Side-chain changes in a minibinder against an Ilumatobacter GntR family regulator

The target is a GntR family transcriptional regulator from Ilumatobacter, possibly one domain of it. All structures and binding effects here are computed rather than measured, and may be mistaken.

Target sequence: MTRPDSPIHGIRSIWRKAAETGATLPSVDALAEELGLSRIAIREALIQMEADGLVRRHHGSGTFANPAALEMPVRLDEQMDFVDRLEAVGFEASVEVIEAFVAPIGELDGRTRLDVDAPTRALRTTKRWWADGVVAVVATDTVPLGRGCDEAAVLGAVDEPVIELAATYGACRADWMCTWPSAVELTAETAALLEYEVGRASLRTEQLGIGRLGTTAFYAVEYHRPDLVDYGMIRTIYS

Starting binder: MEPSLRVEIYAPRKGGKDPELVATIQGDDVELAKALAKEILKRVPEVEEVRVVFTSPDGEPRIHLKRKRRRKRR

The 74-residue binder lays its fourth strand alongside a target strand, with backbone hydrogen bonds from binder I63 to target A100 and binder K66 to target V97. Binder P61 and I63 rest against target L155. Salt bridges join binder E60 to target R121, and basic binder residues to target E87, E92, E96, E99 and D159. Each variant is compared with the parent sequence, the best design up to that point.

Variant 1. For I63->M, the predicted verdict is a large loss. The isoleucine sits on the pairing strand against target A100 and L155, whereas the methionine variant cannot be placed reliably. Both side chains are hydrophobic, so isoleucine's branched, strand-favoring shape may be what matters.

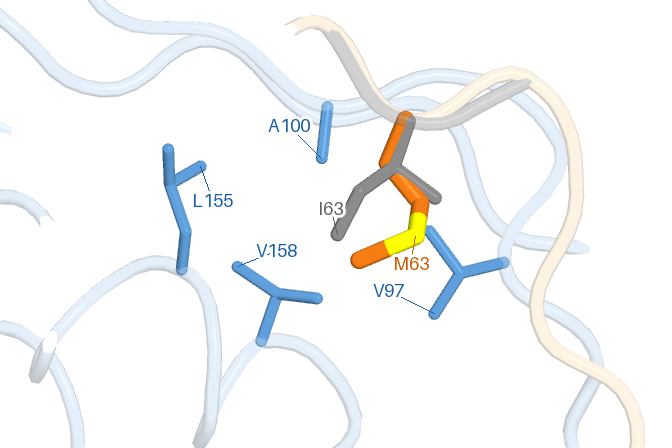
I63->M overlaid on the parent pose, with the old side chain gray, the new one orange, and target V97, A100, L155 and V158 blue. Dashes in these pictures mark polar contacts in a single prediction; the text follows the consensus of the predictions, so the two can differ.

Variant 2. On this prediction, P61->R would make binding much weaker. The proline touches target L155, and with arginine the binder's position becomes uncertain. A charged group probably suits this nonpolar spot poorly.

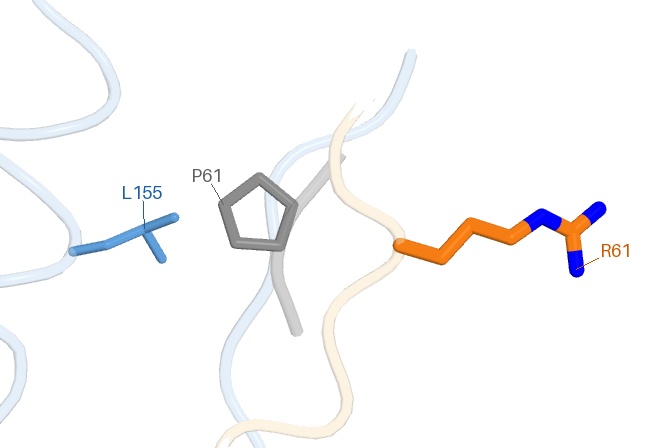
P61->R overlaid on the parent pose, near target L155.

Variant 3. For L65->F, modelled binding is lower. Leucine lies against target E96, while phenylalanine only grazes V97. Binder R62 gains packing with target E99 and R70 a salt bridge to E87, but K66 loses packing with V97 and D159, and R67 with E96. The ring seems to unsettle its strand neighbors.

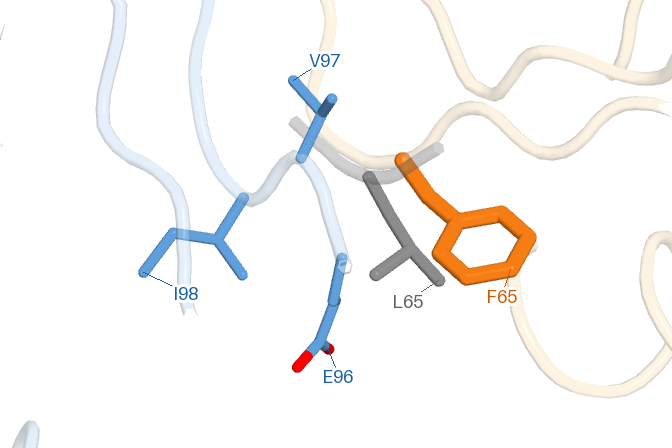
L65->F beside target E96, V97 and I98.

Variant 4. The binder is changed by R70->Y, and the expected result is enhanced binding. In the loop after the pairing strand, arginine touches target E92 and forms a salt bridge with it. Tyrosine gives up the bridge but lies against both E92 and S94, suggesting that a broad ring is worth more here than the charge pair. The change is carried forward.

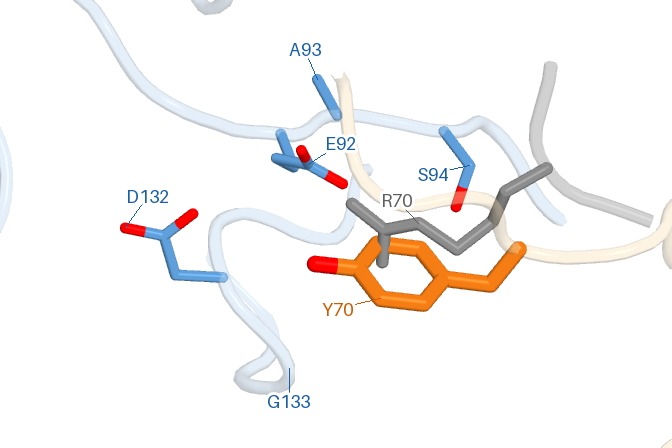
R70->Y with target E92, A93, S94 and D132.

Variant 5. For G27->M + E48->K + R67->M, the computed verdict is a gain. Binder positions 27 and 48 have no lasting target contact before or after. At 67, methionine keeps the packing against target E96, dropping both the salt bridge to it and a like-charge approach to target R128. Binder K38 now pairs with E96, while Y70 loses touch with E92. Reduced repulsion may help, but no single change can be credited. All three enter the parent sequence.

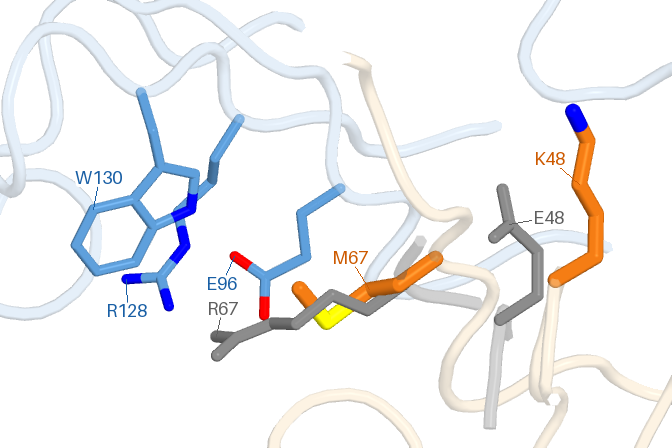
R67->M and E48->K, with target E96, R128 and W130.

Variant 6. With I63->H, binding is predicted to be much weaker. The model no longer settles on a dependable arrangement. A flat, polar ring is probably a poor substitute for isoleucine against target A100 and L155.

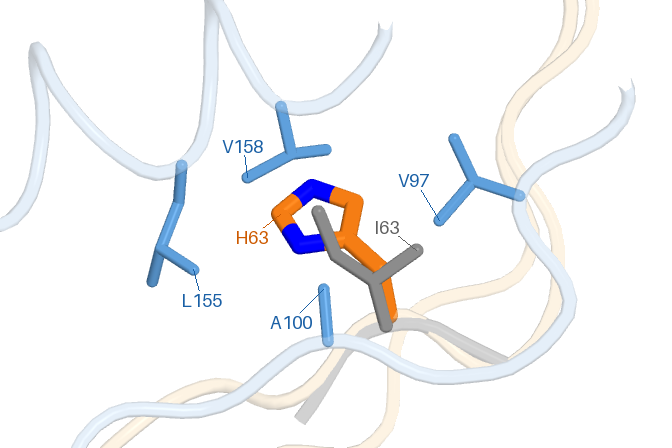
I63->H overlaid on the parent pose, with target V97, A100, L155 and V158.

Variant 7. For P61->W, predicted binding is higher. Where proline reaches only target L155, tryptophan spreads across A100, F101, V102, V154, L155 and V158, and hydrogen-bonds to the backbone of E151. Binder E60 also loses its like-charge approach to E151. The large ring likely covers a hydrophobic patch that proline leaves open and arginine suits badly. W61 is kept.

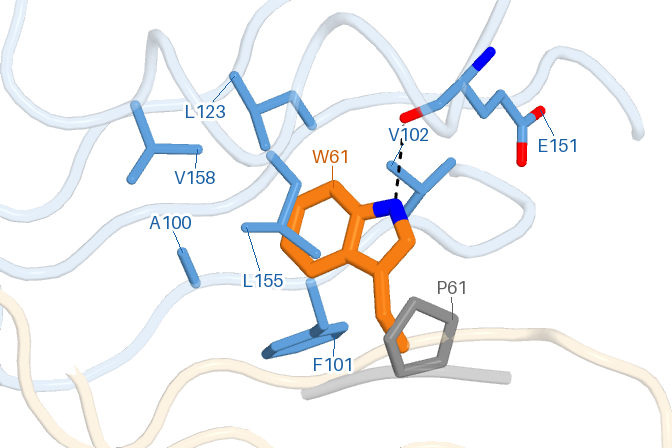
P61->W among target A100, F101, V102, E151, L155 and V158.

Variant 8. The change I63->Y brings a severe computed impairment. In the parent sequence, isoleucine now touches target V158 as well as A100 and L155. With tyrosine, no convincing complex emerges. Taken with methionine and histidine, this suggests a site that needs a compact, branched side chain.

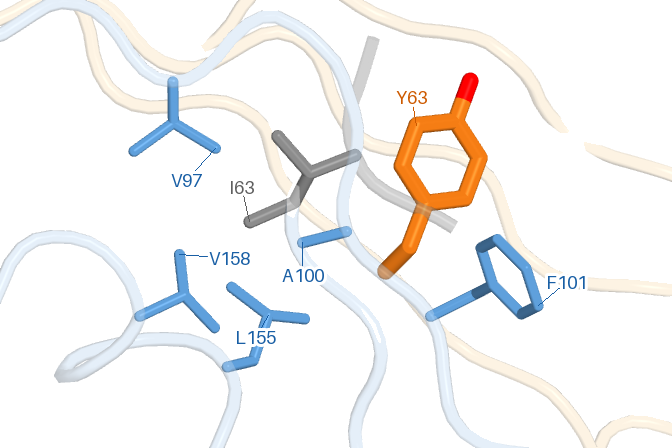
I63->Y overlaid on the parent pose, with target A100, F101, L155 and V158.

Variant 9. For L5->I + R62->Y + L65->I, the predicted verdict is a large loss. Binder L5 has no persistent target contact, R62 pairs with target E99 and touches F101, and L65 meets E96. The variant's placement is unreliable. Removing the salt bridge to E99 is one possible cause, but the effects cannot be separated.

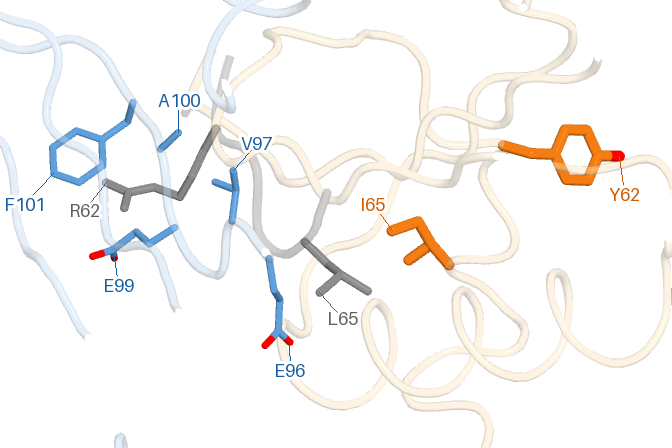
R62->Y and L65->I overlaid on the parent pose, with target E96, V97, E99 and F101.

Variant 10. In the model, V53->D would make binding much weaker. The valine, on the binder's third strand, just brushes target L155, and aspartate leaves the docking uncertain. So slight a contact explains little. A polar group may be unwelcome beside the leucine, or may disturb the binder's own sheet.

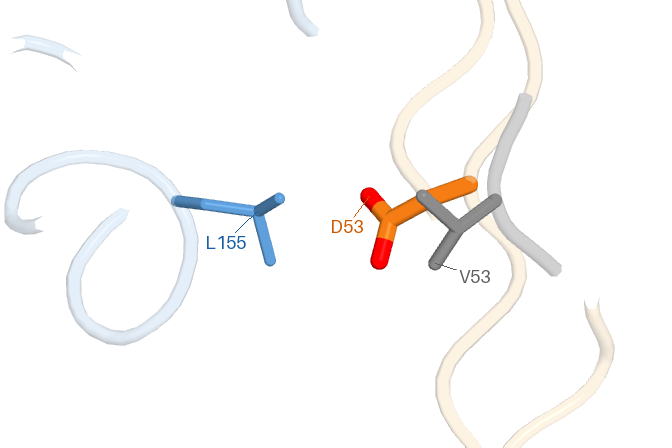
V53->D overlaid on the parent pose, near target L155.

Variant 11. For E60->K, expected binding is far lower. The glutamate, at the start of the pairing strand, forms a salt bridge with target R121, and the lysine variant finds no clear position. Reversing the charge presumably turns attraction into repulsion.

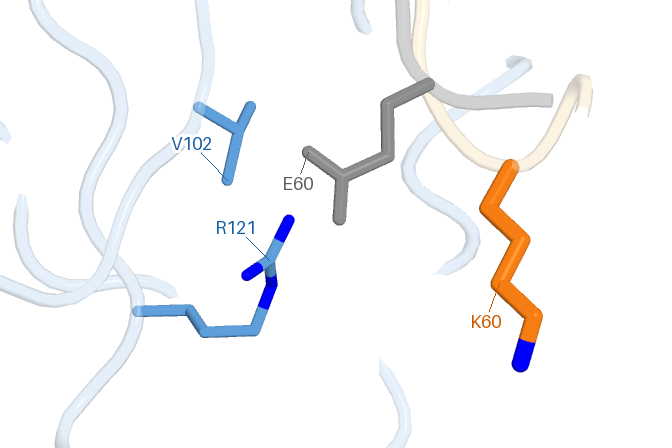
E60->K overlaid on the parent pose, with target V102 and R121.

Variant 12. Restoring the original residue by Y70->R causes a severe predicted impairment. Tyrosine rests on target S94, and without it the modelled complex becomes doubtful. The starting design does dock with R70, so the penalty apparently depends on the changes made since, in a way the contacts do not explain.

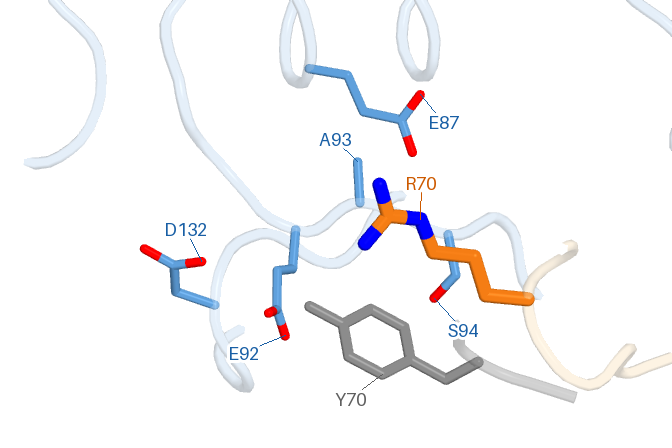
Y70->R overlaid on the parent pose, with target E87, E92, S94 and D132.

Variant 13. For M67->H, the modelled verdict is a large loss. Methionine lies along target E96, while histidine yields no trustworthy arrangement. Arginine and methionine both reach E96 with long, flexible chains, which a shorter, stiffer ring may be unable to imitate.

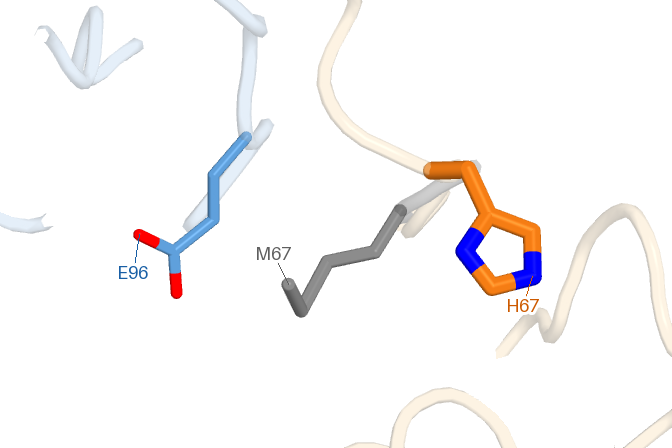
M67->H overlaid on the parent pose, beside target E96.

Variant 14. The prediction is that V53->N would make binding much weaker. Valine's light touch on target L155 again gives way to an unresolved placement. Asparagine is neutral, so charge alone cannot account for both results at this position. Losing a nonpolar, strand-favoring residue is the likelier shared cause.

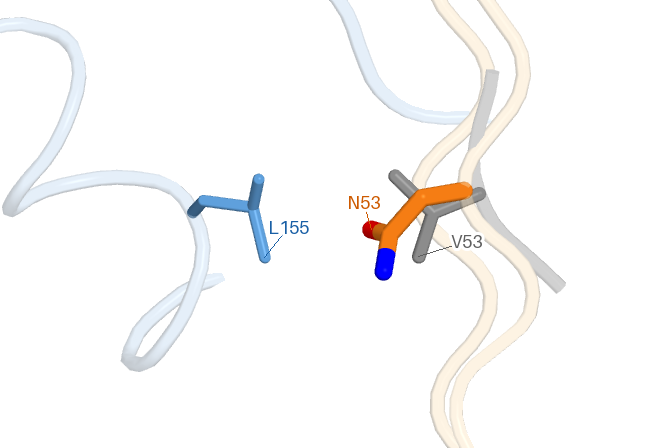
V53->N overlaid on the parent pose, near target L155.

Variant 15. For R74->G, computed binding is about steady. The binder's last residue forms a salt bridge with target D132 as arginine and holds no contact as glycine. A charge pair at a presumably mobile chain end seems to add little. The parent sequence keeps R74.

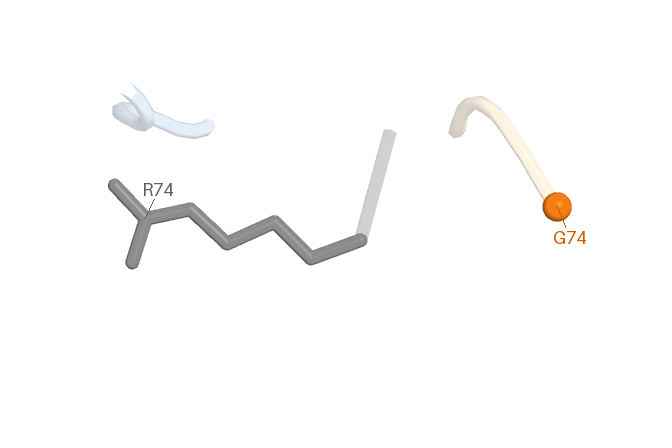
R74->G with the parent binder overlaid on the new pose, and no target residue near enough to draw.

Variant 16. When the binder is changed by R51->K, a severe impairment is predicted. The arginine, on the third strand, only skims target L155 and G156, yet the lysine variant cannot be positioned with confidence. The charge is unchanged, and these faint contacts do not explain the result.

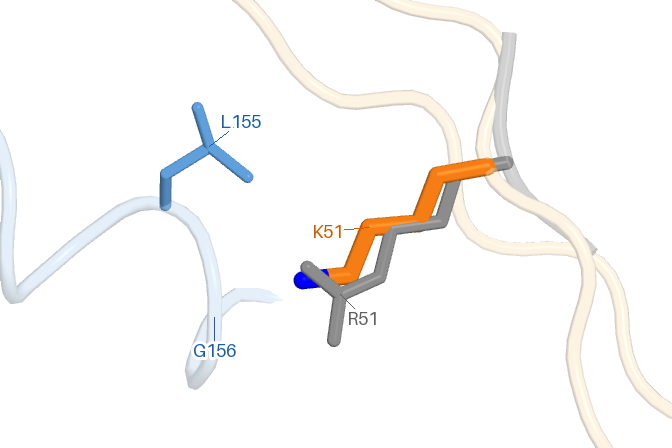
R51->K overlaid on the parent pose, with target L155 and G156.

Variant 17. For K66->F, the predicted verdict is roughly neutral. Phenylalanine keeps the backbone hydrogen bond to target V97 and the packing against V97 and D159. It loses lysine's salt bridge to D159 and hydrogen bond to the G156 backbone, but adds packing against G156 and V158. Nonpolar contact appears to offset the lost polar bonds. K66 stays.

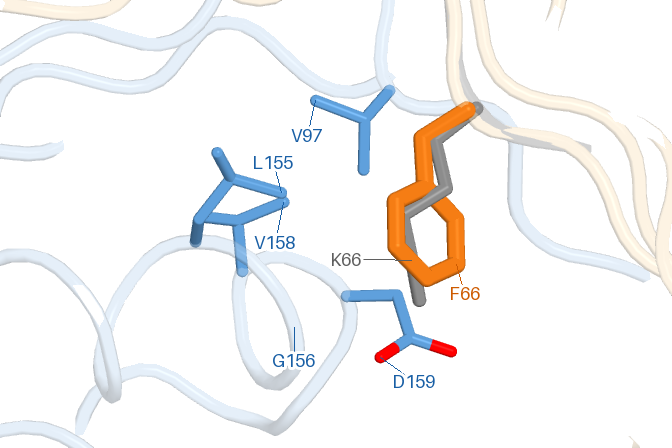
K66->F with target V97, L155, G156, V158 and D159.

The best design overall is variant 7, carrying G27->M + E48->K + P61->W + R67->M + R70->Y. Its modelled interface is confident, and it is predicted to bind far better than the starting design.

Final binder: MEPSLRVEIYAPRKGGKDPELVATIQMDDVELAKALAKEILKRVPEVKEVRVVFTSPDGEWRIHLKMKRYRKRR

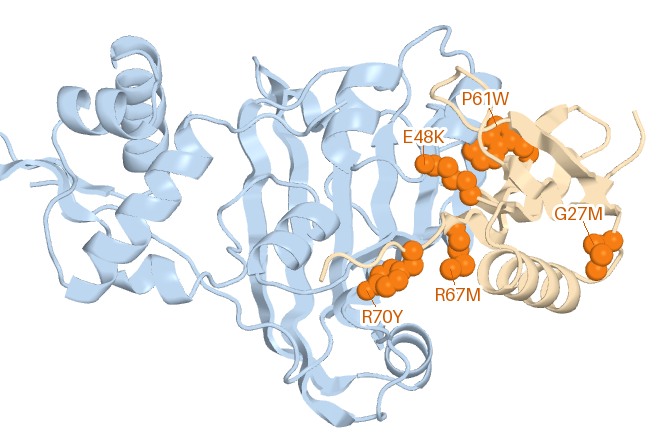
The whole final complex, with the target pale blue, the binder pale orange, and side chains that differ from the start as orange spheres.

Against this target, the predictions favor a binder strand that pairs with the backbone of target V97 and A100 and covers the hydrophobic patch around L155. On the binder, that means tryptophan at 61 and compact, branched isoleucine at 63. They also favor an acid at 60 facing target R121, leucine at 65 and a long, flexible chain at 67 along target E96, and tyrosine at 70 on target S94. Binder V53, R51 and, less certainly, R62 are best retained. Position 66 accepts lysine or phenylalanine, and the terminal arginine looks dispensable.

The predictions argue against positive charge at binder positions 60 and 61, methionine or rings at 63, phenylalanine at 65, histidine at 67, a return to arginine at 70, and polar residues at 53. Even similar side chains, such as lysine for R51, cannot be assumed interchangeable.